# Mutating a nanobody against a Dabb family protein

The target is a Dabb family protein from Streptosporangium: MLRHVVMFRWRDDATDERIDAFLGGLRELLAADPYVRAHTFGVNSGKDPDNYDFALVADFDSYDDYLAYEATPAHDAFVARYASHVVGQRTAVQHPFREPT

The starting nanobody, numbered sequentially along its chain: EVQLVESGGGTVQPGGSLRLSCEVSGTISRIRALGWDRQAPGKQRELVATISGGGATYYADSVKGRFAISRDKDKNTVYLEMNNLKPEDTAVYYCDVLYFDSGKGRADRSWGQGTQVTVSS

Here is the predicted structure of the unmutated complex.
Amino acid sequence: MLRHVVMFRWRDDATDERIDAFLGGLRELLAADPYVRAHTFGVNSGKDPDNYDFALVADFDSYDDYLAYEATPAHDAFVARYASHVVGQRTAVQHPFREPT
Amino acid sequence: EVQLVESGGGTVQPGGSLRLSCEVSGTISRIRALGWDRQAPGKQRELVATISGGGATYYADSVKGRFAISRDKDKNTVYLEMNNLKPEDTAVYYCDVLYFDSGKGRADRSWGQGTQVTVSS
């Protein structure tokens, strides 16, 4: 299995309204997506000043399924409508993992 | 490093048209989104239009139906065709890109210097 981890820092001009819209849009994207097996996301609640503002963890059966997820028209529209309004910085990793049997 | 060079700004009468261009150059491993923001005097910067890496577009409600964003992937150039311009469209227009910055090891957003658009009689 593959775990995709992504973190954002917001744009300096991102508003709470735009961030809330992004969170709602992401929830809808992931709920409808046929490739994502499990996910969790949230805004930073830590106090370290160099923390990022947001994290998503999404699990896939394979790296190919992760690539298919990124290539969907729905994901592309989500980037244009929501992510582009709030994302100032992005960092990510994809790593293999094994579920316990 | 990425450089953004904007052009096509100017002064037009209400109802007029302009075409903004932004040439994106430098060492880029991945462009995730390209767009146009604007800032009028004394106002906050606002997003005008975005085109994603896959070609999806988004427009602010205030410009929908009047503006069109497009991209030439071969030249890494983004365009904003602005039609039926109104006085409230007067602003400095900034090209922006969200791209992977190999020097920082993350995707960052970069902005151009801006081009002035003035709509007045």

All structures and outcomes here come from computation, not from experiment.

## A to S at position 107

The binder's A107, in CDR3, rests against target R90 and shares a backbone hydrogen bond with it. What does serine do here?

Predicted binding is stronger, and this mutant becomes the best design so far. Serine makes the same contacts, so they don't explain the gain.

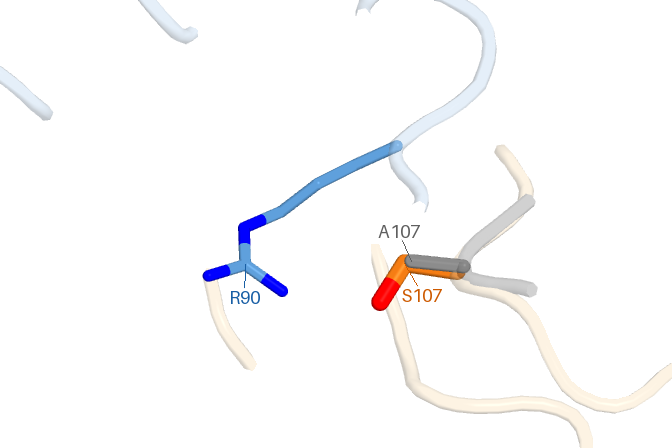
A to S at position 107 beside target R90, with the old side chain gray, the new one orange and the target blue. These views use one predicted model apiece and draw its polar contacts as dashes; the discussion ignores those that don't recur across predictions.

## R to Y at positions 32 and 109

Binder R32 and R109 sit near like charges, target R90 and R11 respectively. R109 also hydrogen-bonds to the target backbone at S84, V87 and G88. How do two tyrosines compare?

Predicted binding is about the same, so neither is kept. Y109 hydrogen-bonds to R11 but loses S84 and V87, while Y32 only grazes the target. Reduced repulsion may offset the lost bonds.

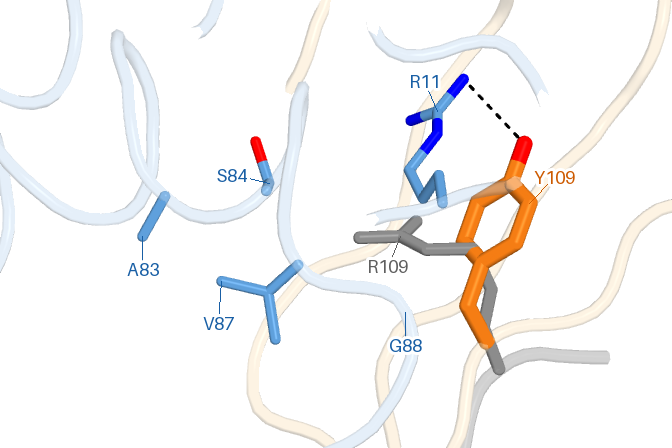
R to Y at position 109, with target R11, S84, V87 and G88.

## R to Y at position 30, R to S at position 106

Binder R30 forms a salt bridge with target E70, and binder R106 hydrogen-bonds to target Q89. What if both are replaced?

The mutant is predicted to bind more weakly and is dropped. Y30 finds no steady partner and S106 only brushes the target strand, so either lost interaction could be responsible.

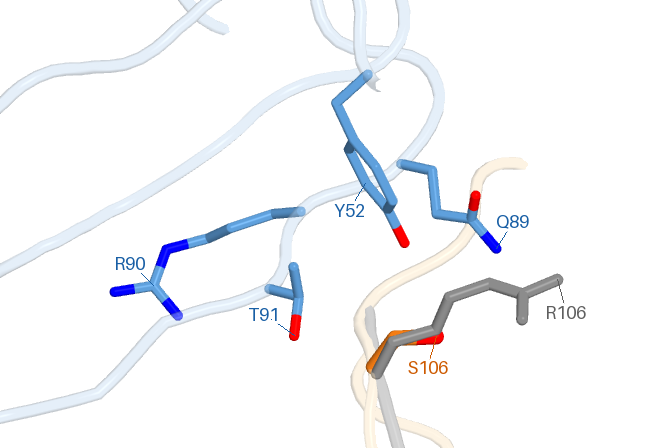
R to S at position 106, with target Q89, R90 and T91.

## A to R at position 56

In CDR2, A56 lies against target D76 and hydrogen-bonds to it through its backbone. How does arginine fare beside this acidic residue?

Predicted binding is far weaker, so alanine stays. R56 touches target D76 and A77, but forms no salt bridge and loses the backbone bond. Its bulk may disturb the loop's fit against the helix.

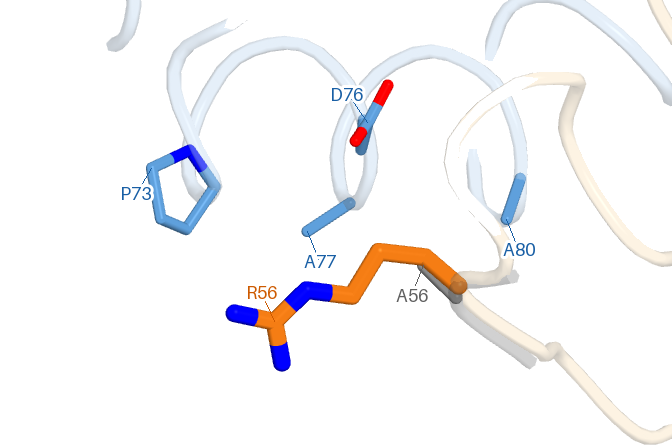
A to R at position 56, with target D76 and A77.

## S to I at position 52, G to P at position 54

Binder S52 and the backbone of G54 both hydrogen-bond to target D76, and S52 also meets target V79 and A80. What happens with isoleucine and proline?

The pair is discarded, with much weaker predicted binding. The mutant cannot be placed reliably, so its contacts are unknown. Isoleucine may crowd the helix, and proline has no backbone NH to donate.

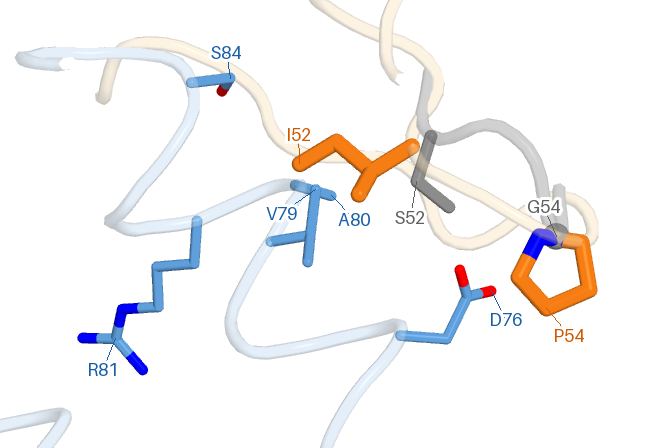
S to I at position 52 and G to P at position 54, overlaid on the earlier pose near target D76, V79 and A80.

## S to T at position 52

What if binder S52 alone changes, to threonine, still offering target D76 a hydroxyl?

Binding is again predicted to be far weaker, and the mutation is dropped. No dependable pose emerges, but such sensitivity to one methyl group suggests a tight space.

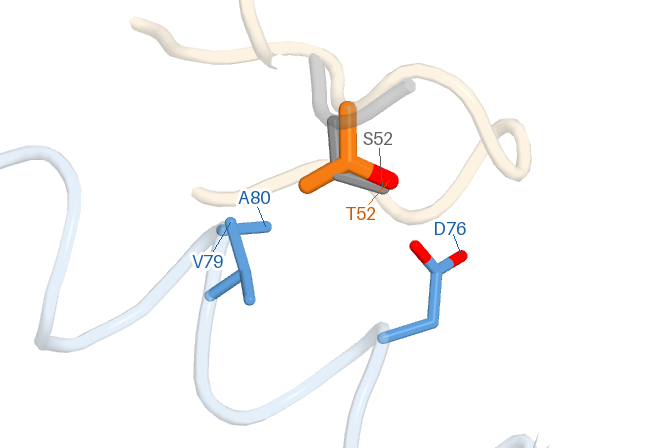
S to T at position 52, overlaid on the earlier pose near target D76, V79 and A80.

## R to E at position 32, S to A at position 52

In CDR1, R32 faces the like charge of target R90, while binder S52 hydrogen-bonds to target D76. What comes of reversing the charge and removing the hydroxyl?

Predicted binding strengthens, and both mutations join S107 in the best design so far. E32 forms a salt bridge with R90, and A52 nestles against target D76, V79 and A80. Turning repulsion into attraction plausibly helps, as may alanine's small size, though neither mutation is tested alone.

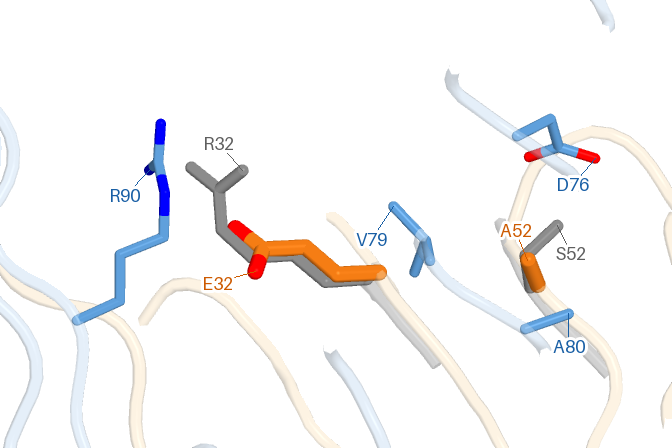
S to A at position 52 and R to E at position 32, with target D76, V79, A80 and R90.

## G to S at position 53

Binder G53 only skims target D76. Does a small side chain matter?

Predicted binding hardly moves, and glycine stays. Serine makes the same glancing contact, apparently gaining no partner for its hydroxyl.

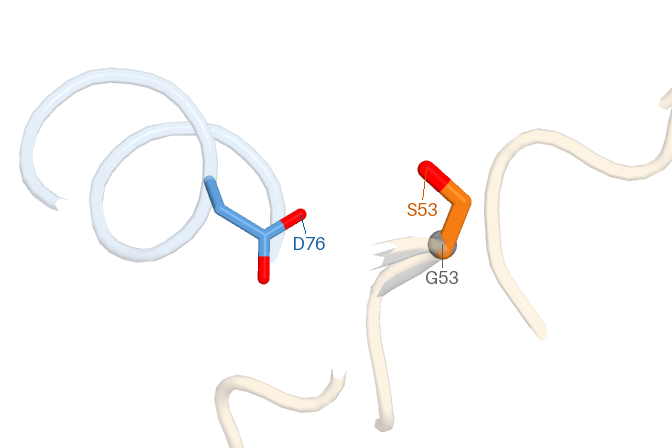
G to S at position 53, with target D76.

## S to Y at position 107, R to G at position 109

Binder S107 and R109 pair backbone to backbone with target R90 and G88, and R109 also reaches target R11, S84 and V87. What if one grows and the other shrinks?

This mutant has far weaker predicted binding and is set aside. Both backbone pairings survive, but G109 loses everything else arginine touched. That is a likely cause, although tyrosine may contribute.

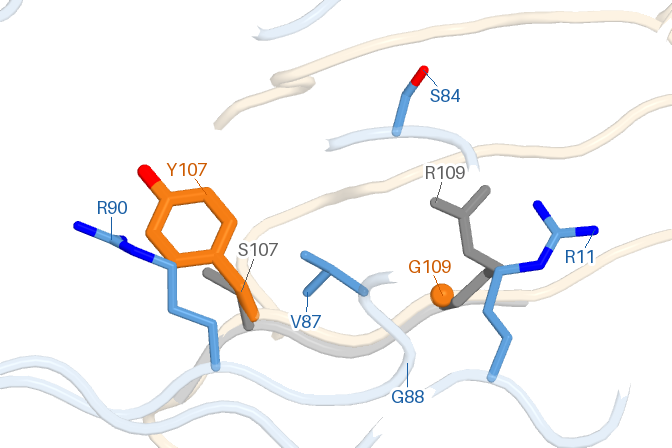
R to G at position 109 and S to Y at position 107, with target R11, S84, V87, G88 and R90.

## Y to F at position 58

In CDR2, Y58 lies across target A80, R81 and H85. Does its hydroxyl count?

Predicted binding is essentially unchanged, and tyrosine is retained. Phenylalanine covers the same residues, suggesting that the ring does the work.

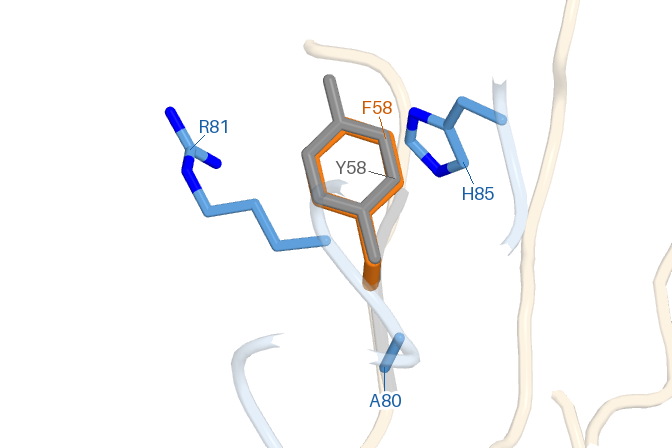
Y to F at position 58, with target A80, R81 and H85.

## R to H at position 109

Binder R109 leans on target R11 and bonds to the target backbone at S84, V87 and G88. How does histidine compare?

The two are about level in predicted binding, so arginine stays. H109 keeps those contacts except S84, and binder E32 loses its salt bridge. Less repulsion from R11 may compensate.

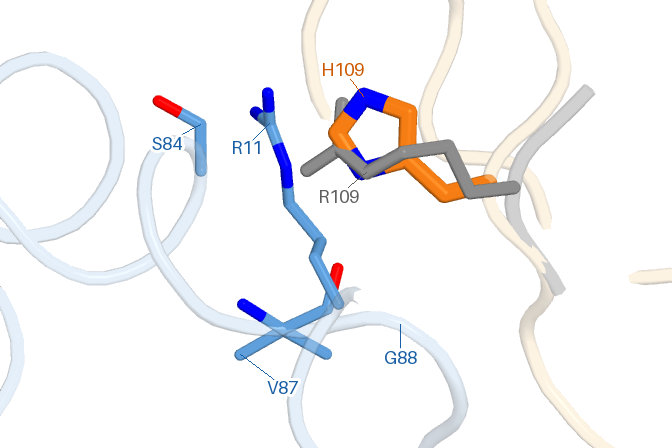
R to H at position 109, with target R11, S84, V87 and G88.

## G to A at position 103

G103, in CDR3, has no consistent contact with the target. What does adding a methyl group do?

It makes little difference to predicted binding and is not adopted. Alanine finds no partner either, which probably explains the result.

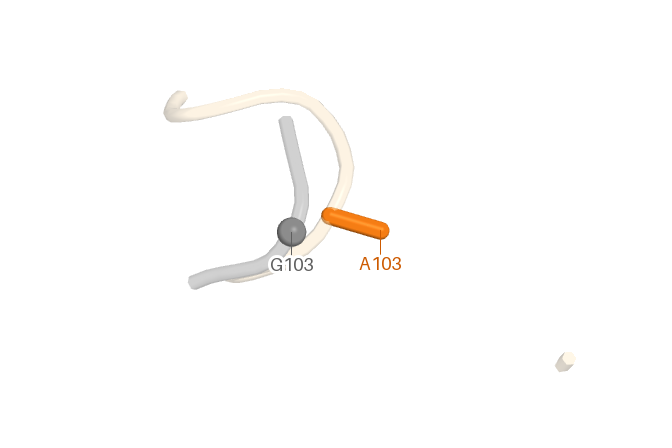
G to A at position 103, with no target residue near enough to show.

## R to K at position 106, S to A at position 107

Binder R106 rests on target Q89 and T91, while binder S107 pairs with target R90. What follows from two conservative swaps?

Predicted binding weakens, so neither carries forward. K106 touches only T91, A107 keeps the pairing, and binder E32 loses its salt bridge. Undoing the earlier gain from serine may account for part of the drop.

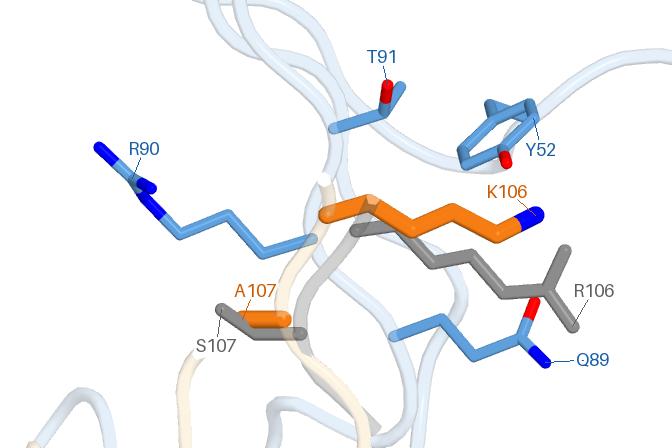
R to K at position 106 and S to A at position 107, with target Q89, R90 and T91.

## G to N at position 54, A to Y at position 56

Binder G54 and A56 both hold target D76 through backbone hydrogen bonds. How does the loop take larger residues?

Far weaker predicted binding rules this mutant out. N54 hydrogen-bonds to D76 and Y56 lies along the helix, but both backbone bonds disappear and binder A52 loses its packing. The added bulk seems to displace the loop.

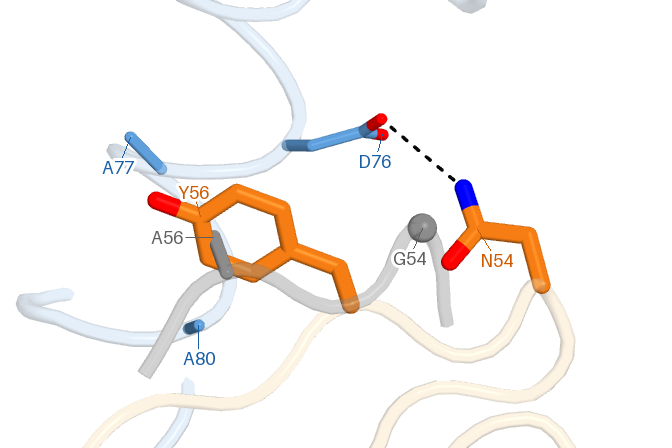
A to Y at position 56 and G to N at position 54, with target D76, A77 and A80.

## A to R at position 56, alongside E32 and A52

Binder A56 now touches target A77 as well as D76. What does arginine do in this setting?

Binding is predicted to be weaker, and alanine remains. R56 preserves those contacts and, this time, the backbone bond, so the local contacts don't explain the loss.

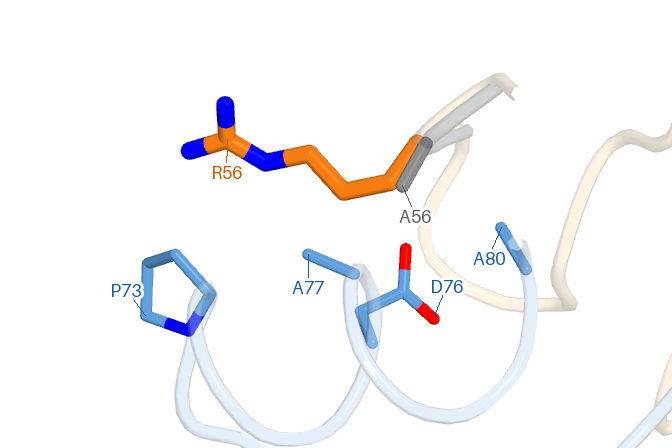
A to R at position 56, with target P73, D76, A77 and A80.

## E to P at position 32

Binder E32 forms a salt bridge with target R90. What if proline takes its place?

Predicted binding becomes much weaker, so glutamate stays. P32 loses the bridge and only grazes target V79. The H109 mutant lost that bridge with little net effect, so proline may also distort CDR1.

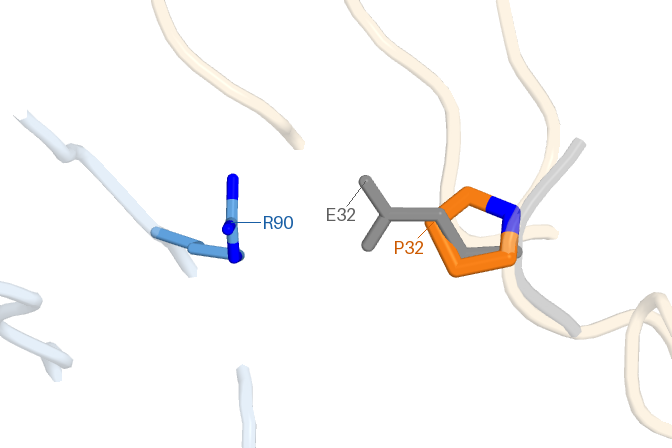
E to P at position 32, with target R90.

## Y to K at position 58

The ring of binder Y58 covers target A80, R81 and H85. How does a flexible, charged chain fare?

Lysine gives far weaker predicted binding and is rejected. It loses H85 and brings a positive charge close to R81, both probably costly.

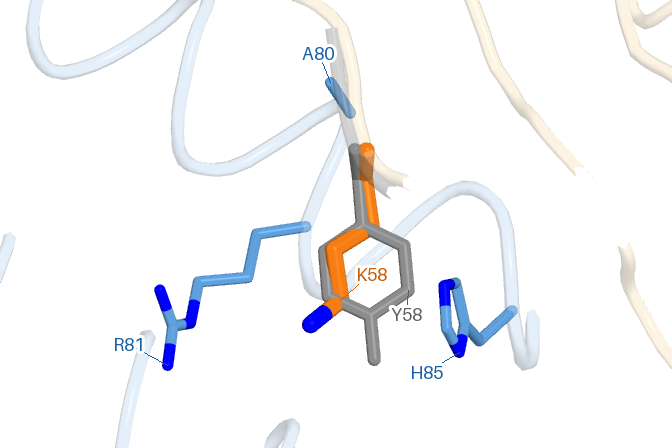
Y to K at position 58, with target A80, R81 and H85.

## G to Y at position 55

Binder G55 hydrogen-bonds to target D76 through its backbone. What does an aromatic side chain change?

The prediction is weaker binding, and glycine is kept. The bond persists, so the cause is unclear, though the turn may need glycine's flexibility.

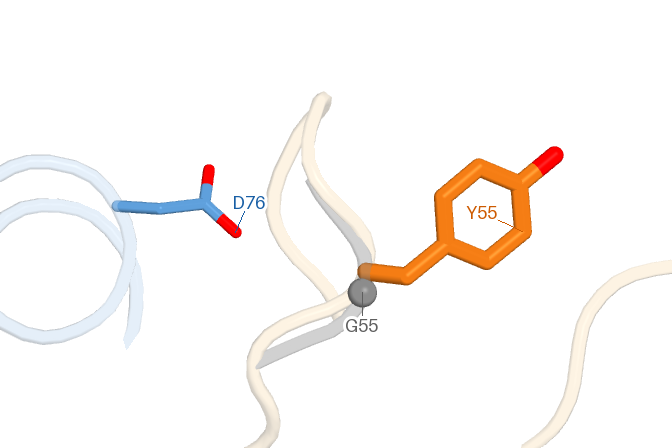
G to Y at position 55, with target D76.

## What this target wants from a binder

The best design overall carries R to E at position 32, S to A at position 52 and A to S at position 107. It has a confidently modelled interface and far stronger predicted binding than the start.

Its sequence: EVQLVESGGGTVQPGGSLRLSCEVSGTISRIEALGWDRQAPGKQRELVATIAGGGATYYADSVKGRFAISRDKDKNTVYLEMNNLKPEDTAVYYCDVLYFDSGKGRSDRSWGQGTQVTVSS

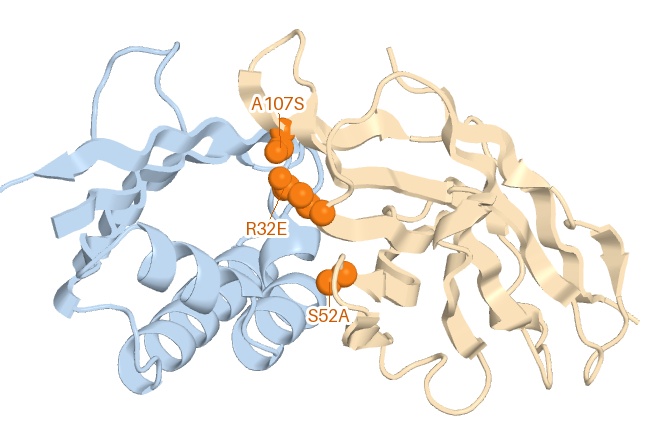
The final complex, with the target pale blue, the binder pale orange and the mutated side chains as orange spheres.

Against the target helix, the predictions favor a compact CDR2: alanine at 52, with G54, G55 and A56 offering their backbones to target D76. Binder position 58 suits an aromatic ring over target A80, R81 and H85.

Along the target strand, they favor glutamate at binder position 32 facing target R90, arginine at 106 and serine at 107. Position 109 appears to need a side chain large enough to reach target R11, such as arginine or histidine.

The predictions argue against added bulk at binder positions 52 and 54 to 56, proline at 32 and lysine at 58. Glycine at 109 also looks risky, though it appears only alongside another mutation.